The surface covered by this nanobody lay on a type II toxin-antitoxin system RelE/ParE family toxin. It ran from a strand near the toxin's amino terminus across neighbouring helices, mixing exposed backbone with charged and hydrophobic side chains.

The target sequence was: MNFRLYMDPTIHAVYATLPDKARDRVARFLLDSLTDPRAASAPYGDVDDGVMRLWASGDLAVVLLVGDATKTVTVLGITYAGLD

The starting nanobody was: EVQLVESGGGLVQPGGSLRLSCAASGRTFSLIAMAWYRQAPGKGRELVAGIVLYTLTNYADSVKGRFTISRDNAKNTLYLQMNSLRPEDTAVYYCAASSDISSINDLSNPDLFDYWGQGTLVTVSS

This is the structural model for those sequences.
Amino acid sequence: MNFRLYMDPTIHAVYATLPDKARDRVARFLLDSLTDPRAASAPYGDVDDGVMRLWASGDLAVVLLVGDATKTVTVLGITYAGLD
Amino acid sequence: EVQLVESGGGLVQPGGSLRLSCAASGRTFSLIAMAWYRQAPGKGRELVAGIVLYTLTNYADSVKGRFTISRDNAKNTLYLQMNSLRPEDTAVYYCAASSDISSINDLSNPDLFDYWGQGTLVTVSS
Repeated sequence: MNFRLYMDPTIHAVYATLPDKARDRVARFLLDSLTDPRAASAPYGDVDDGVMRLWASGDLAVVLLVGDATKTVTVLGITYAGLD
Repeated sequence: EVQLVESGGGLVQPGGSLRLSCAASGRTFSLIAMAWYRQAPGKGRELVAGIVLYTLTNYADSVKGRFTISRDNAKNTLYLQMNSLRPEDTAVYYCAASSDISSINDLSNPDLFDYWGQGTLVTVSS
């Protein structure tokens, strides 16, 4: 029923360096979103292709790739205001 | 592509402590879920503790308050701190990992883990 979550290898290092509170916020969002990742997110960019999604909350932004055929959500980007 | 190697097992008295380590190598940056399982003689594998996304944990009821799971991102190492050990904790302890997850409850299903270590024996006896 739920989508399966994957994290892009290039983003893993960014995720691992987040402060504990920020990492917890991202993790909670990611697991909570798996029942309906599109409802939990917004289109990434001007064109809604249904595949590239954005979640923004305060100082955090997360970019997702939603694959219907594979029933997967892949984390492609994380931005946090405190990062260089 | 991912190899898991457990260490830290041994013989310990009831009430004692042990710290298990699981060294992960290979494509470890893809691992979203890691867990410790154990298997006592004549029994199936059971979840001891699991960790998702380096922070979200789940423990078997029998070990809550006594065992602590943690993951060191810099060293690619999973730990299990075992305190107040009891004879019923005697088992082979296995490290397990997966590159995906769909809910925290996946930690309790051994079939959903892609990678397993060889195991390390913990014996709790007088």

Residues are numbered sequentially along each chain, not by an antibody scheme. Every structure and binding outcome here was computed, not measured.

In the starting model, the binder's CDR3 loop lay along the strand, where Ile101 formed a backbone hydrogen bond with target Leu5. CDR1 met target Leu5, Tyr6, Pro9 and His12, while CDR2 covered the helices. Each variant was built on and compared with the baseline, the best design up to that point.

Predicted binding with serine in place of Leu112 was much weaker. This CDR3 leucine had no steady target contact, yet the variant could not be placed reliably on the toxin. The contacts did not explain the loss.

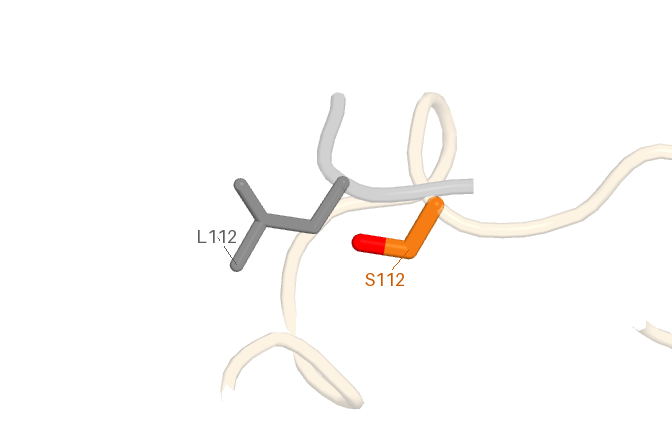
Serine in place of binder Leu112, with no target residue near enough to draw; close-ups show old side chains gray, new ones orange and target residues blue. Dashes in these pictures mark polar contacts in a single prediction; the description keeps to bonds found in a majority of the models.

Introduced into the baseline, aspartate in place of Ser102 produced a large loss in predicted binding. The CDR3 serine had rested against target Arg4 and made a backbone hydrogen bond with target Asn2. Aspartate gave no dependable complex, so a nearby arginine was evidently no guarantee that an acid would fit.

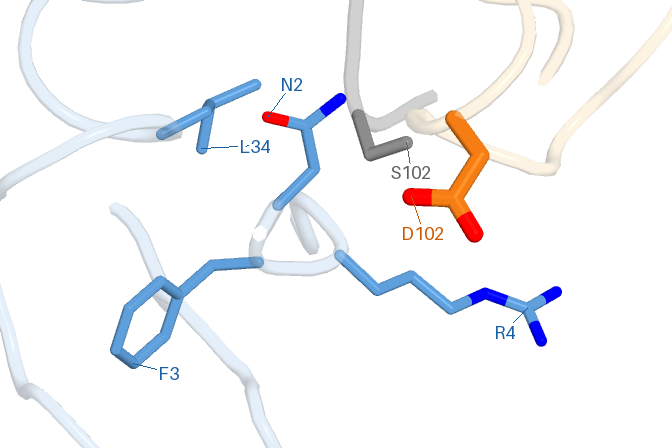
Aspartate in place of binder Ser102, beside target Asn2, Phe3, Arg4 and Leu34.

With tryptophan in place of Ile32, valine in place of Tyr54 and tyrosine in place of Asp100, the modelled interface was plausibly far less stable. Ile32 had packed against target Leu5 and Tyr6, Tyr54 had hydrogen-bonded to target His12, and Asp100 had formed a salt bridge with target Arg4. No convincing arrangement remained, perhaps because the new rings crowded the strand.

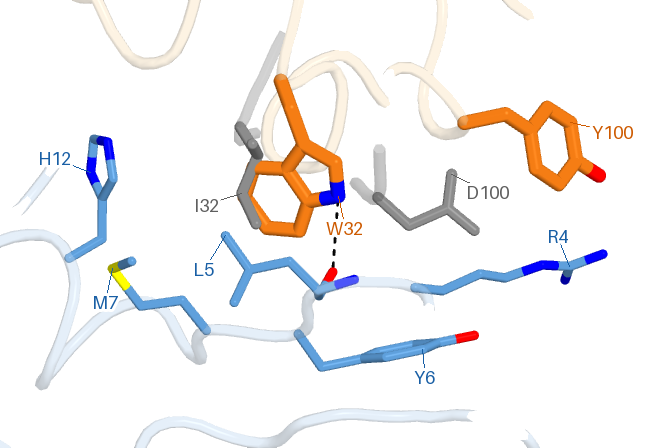
Tryptophan and tyrosine in place of binder Ile32 and Asp100, near target Arg4 through Met7.

The likely effect of valine in place of Thr55 and aspartate in place of Asn58 was weaker predicted binding. In CDR2, Thr55 had grazed target Tyr15, Asp24 and Ala27, while Asn58 had no regular partner. The variant's placement was uncertain, and neither change could be blamed alone.

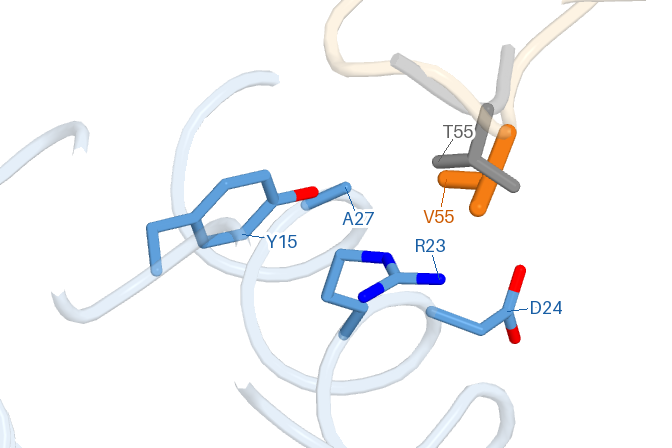
Valine in place of binder Thr55, facing target Tyr15, Arg23, Asp24 and Ala27.

Computed binding with isoleucine in place of Asp106 was much weaker. The CDR3 aspartate had formed a salt bridge with target Arg4, which a hydrocarbon side chain cannot do. Losing that pairing may explain why no reliable complex emerged.

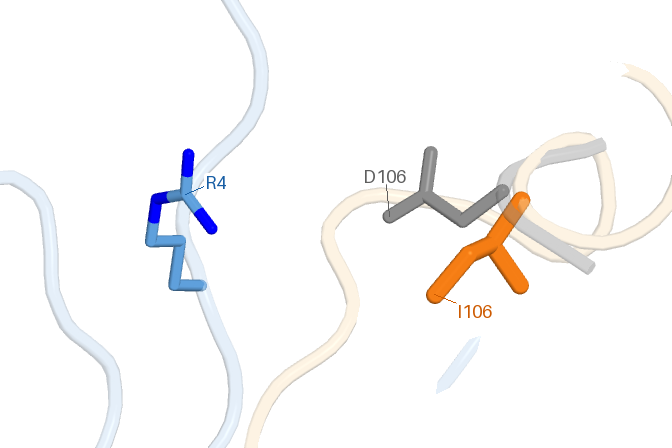
Isoleucine in place of binder Asp106, beside target Arg4.

Together, tryptophan in place of Phe29, aspartate in place of Tyr54 and arginine in place of Ser99 produced essentially no net change in predicted binding. Trp29 kept the contact with target Pro9 and added Tyr6, but lost the backbone bond to His12. Asp54 traded aromatic packing for a hydrogen bond to target Tyr15 and a salt bridge with target Arg23. Arg99 lay against target Arg4, where serine had only skimmed the strand. However, the binder shifted and Leu53 and Leu56 lost helix contacts, apparently offsetting the gains. The baseline stayed.

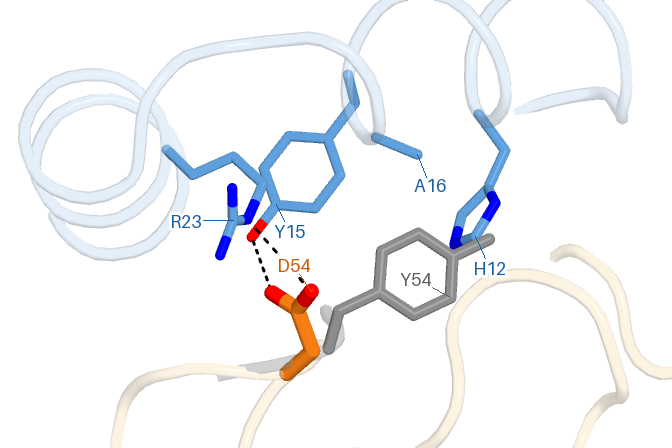
Aspartate in place of binder Tyr54, among target His12, Tyr15, Ala16 and Arg23.

With valine in place of Thr55 and asparagine in place of Ser99, the modelled interface was plausibly much less stable. Both original residues had touched the toxin only lightly, so their contacts did not explain the absence of a credible complex.

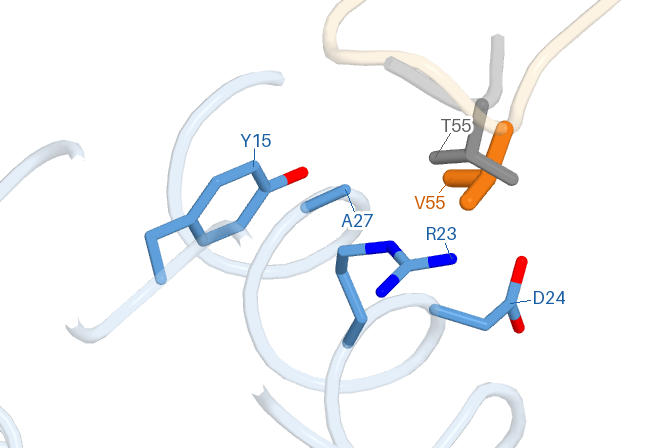
Valine in place of binder Thr55, near target Tyr15, Arg23, Asp24 and Ala27.

The expected effect of arginine in place of Leu56, glutamine in place of Ser102 and tryptophan in place of Asp106 was much weaker binding. Leu56 had covered target Ala27 and Leu31, and the other two had held target Arg4. Putting charge on a hydrophobic patch while removing a salt bridge may have left the binder without a settled position.

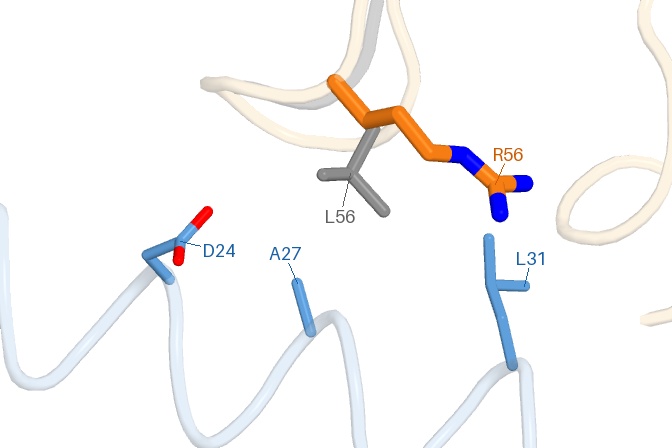
Arginine in place of binder Leu56, overlaid on the earlier pose beside target Asp24, Ala27 and Leu31.

Predicted binding with aspartate in place of Asn58, asparagine in place of Ser99 and serine in place of Asp100 was much stronger. Position 58 still lacked a steady contact, and position 99 still skimmed the strand. Ser100 kept the packing against target Arg4 and Tyr6, giving up the salt bridge and the bond to Tyr6 for a hydrogen bond to Arg4. Elsewhere, binder Leu31, Asn73 and Ser102 gained hydrogen bonds to target His12, Ala16 and Phe3 respectively, while binder Tyr54 lost its own. The smaller serine may have let the loops settle better, but no change was isolated. All three entered the baseline.

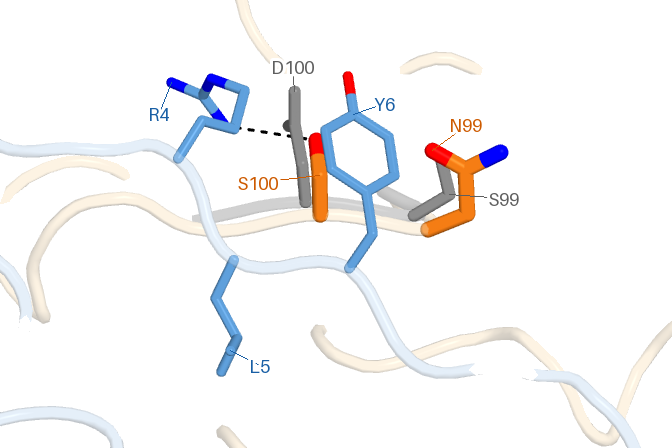
Serine and asparagine in place of binder Asp100 and Ser99, beside target Arg4, Leu5 and Tyr6.

Introduced into this baseline, glycine in place of Tyr54, leucine in place of Ile101 and histidine in place of Leu112 produced a loss in predicted binding. Glycine gave up the packing against target His12, Tyr15 and Ala16, while His112 gained a hydrogen bond to target Arg4. Leu101 kept the backbone bond with target Leu5 but no longer packed against it, one possible source of the loss.

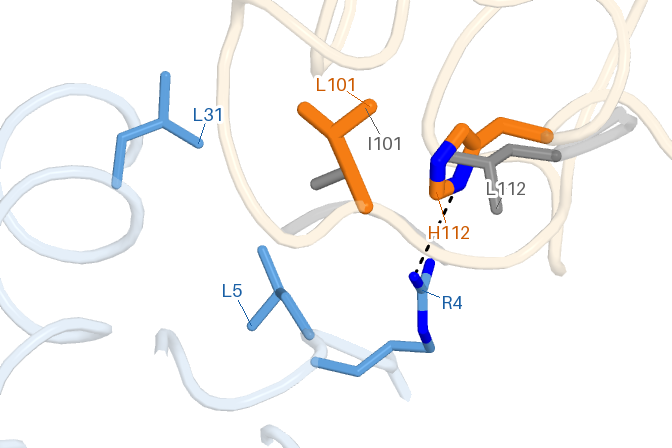
Leucine and histidine in place of binder Ile101 and Leu112, with target Arg4, Leu5 and Leu31.

With phenylalanine in place of Ile32, leucine in place of Tyr54 and phenylalanine in place of Ser100, the modelled interface was plausibly less stable. Phe32 additionally reached target Met7, but Leu54 lost target His12, and Phe100 lost both target Tyr6 and the hydrogen bond to Arg4. Other hydrogen bonds also disappeared, and the new hydrophobic contacts apparently did not compensate.

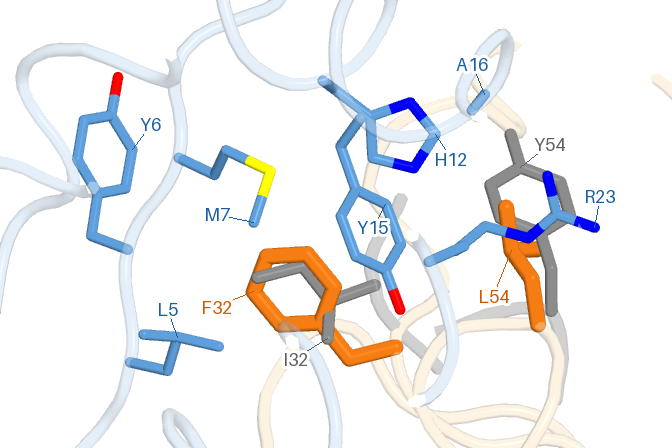
Leucine and phenylalanine in place of binder Tyr54 and Ile32, near target Leu5, Tyr6, Met7, His12 and Tyr15.

The likely effect of histidine in place of Thr28 and methionine in place of Ile101 was that predicted binding became neither stronger nor weaker. Position 28 remained peripheral. Met101 preserved the backbone bond with target Leu5 and moved its packing to target Leu31, perhaps an even hydrophobic trade. Neither change was kept.

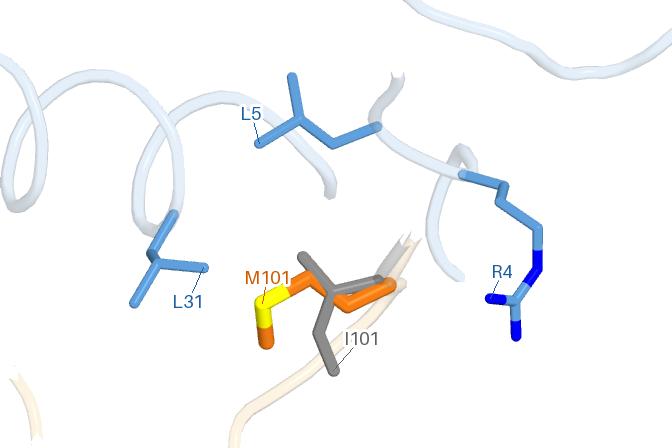
Methionine in place of binder Ile101, beside target Arg4, Leu5 and Leu31.

Computed binding with valine in place of Phe29 and glycine in place of Tyr54 was stronger, and both joined the baseline. Val29 only brushed target Pro9, where phenylalanine had packed, and Gly54 gave up tyrosine's helix contacts. These losses did not explain the gain. Gly54 had also appeared in a poorer variant, so it could not be credited alone.

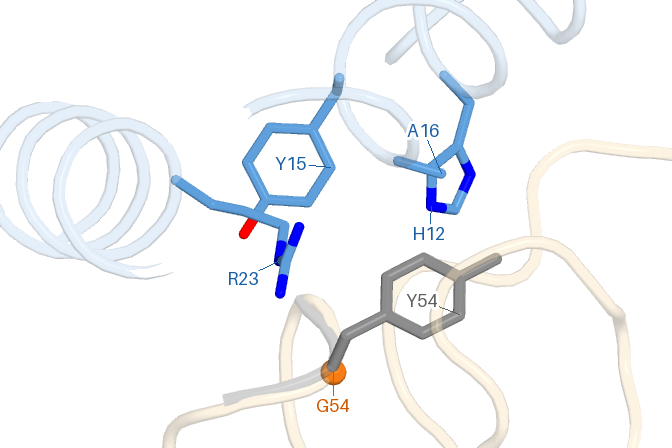
Glycine in place of binder Tyr54, opposite target His12, Tyr15, Ala16 and Arg23.

Introduced together, tryptophan in place of Ile32 and arginine in place of Ser103 produced a large loss in predicted binding. Ile32 had fitted against target Leu5, Tyr6 and Met7, while Ser103 had scarcely reached the toxin. Again a variant carrying Trp32 gave no reliable complex, suggesting excess bulk without proving it.

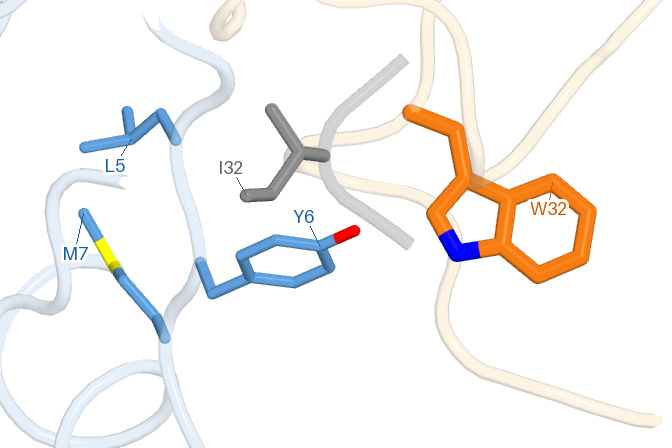
Tryptophan in place of binder Ile32, against target Leu5, Tyr6 and Met7.

With phenylalanine in place of Thr55 and histidine in place of Ser102, the modelled interface was plausibly far less stable, and no clear arrangement emerged. Thr55 had grazed the helices, and Ser102 had sat against target Asn2 and Arg4. Every larger replacement for Ser102 had accompanied a steep decline, hinting at limited room.

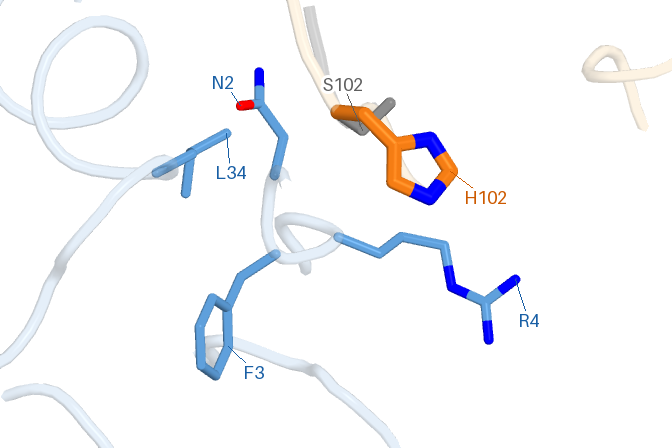
Histidine in place of binder Ser102, beside target Asn2, Phe3, Arg4 and Leu34.

The expected effect of valine in place of Thr55, now alone, was stronger binding, and it entered the baseline. Exchanging a hydroxyl for a methyl turned glancing contact into packing against target Arg23, Asp24 and Ala27, presumably on their nonpolar parts. Binder Thr28, Leu53 and Asn73 also gained packing. Valine had fared poorly in two earlier combinations, so its benefit seemed to depend on the surrounding sequence.

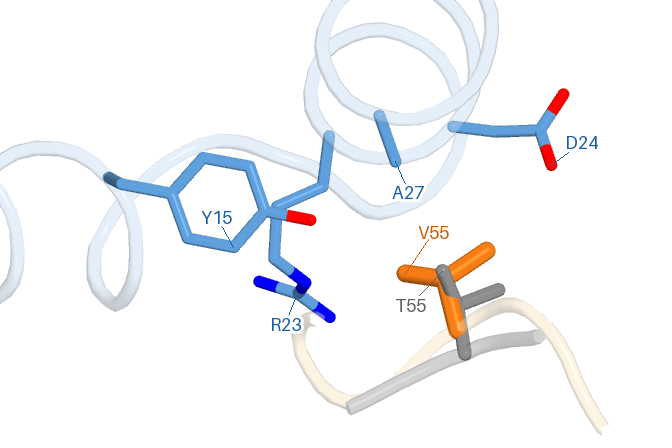
Valine in place of binder Thr55, with target Tyr15, Arg23, Asp24 and Ala27.

Predicted binding with methionine in place of Thr28 was about the same. Both residues rested on target Pro9, and the longer side chain found no further packing. Threonine stayed.

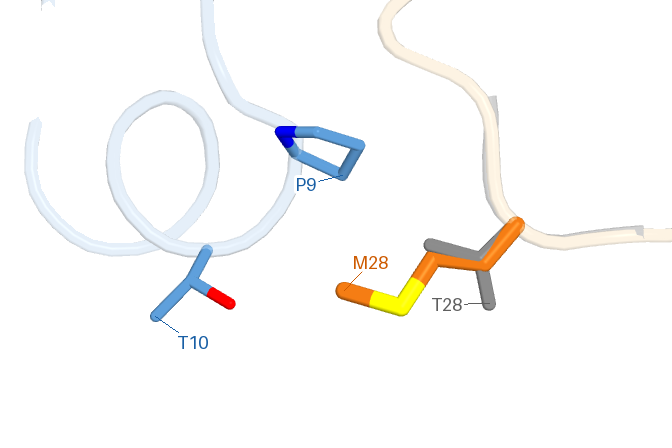
Methionine in place of binder Thr28, near target Pro9 and Thr10.

The best design overall carried Val29, Gly54, Val55, Asp58, Asn99 and Ser100. It had a confidently modelled interface and was predicted to bind far better than the start.

Its sequence was: EVQLVESGGGLVQPGGSLRLSCAASGRTVSLIAMAWYRQAPGKGRELVAGIVLGVLTDYADSVKGRFTISRDNAKNTLYLQMNSLRPEDTAVYYCAASNSISSINDLSNPDLFDYWGQGTLVTVSS

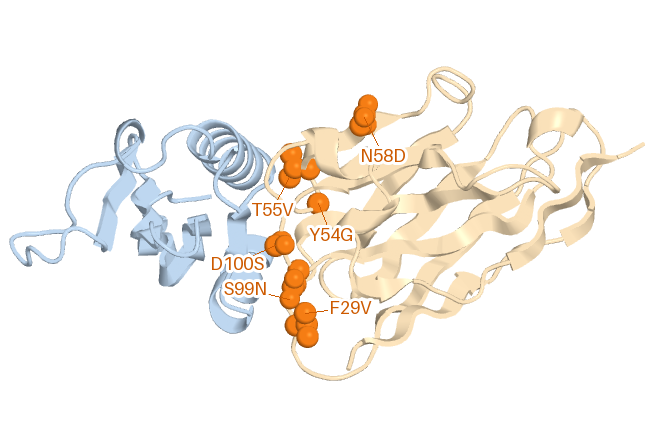
The final complex, with the target pale blue, the binder pale orange and side chains that differ from the start as orange spheres.

Along the target's strand, the predictions favored hydrophobic Ile32 against target Leu5, Tyr6 and Met7, with Ile101 supplying both backbone pairing and packing at target Leu5. Around target Arg4, they favored small polar Ser100 and Ser102 with acidic Asp106. Binder Ser30 added hydrogen bonds to target Met7 and His12. Over the helices, the favored surface was aliphatic, with binder Val52, Leu53, Val55 and Leu56 covering the patch around target Ala27 and Leu31. Aromatic rings at binder positions 29 and 54 were dispensable.

The predictions argued against aspartate at binder position 102, isoleucine at 106 and serine at 112. Less certainly, because those changes came in combinations, they also disfavored large rings at 32 and 100 and positive charge at 56.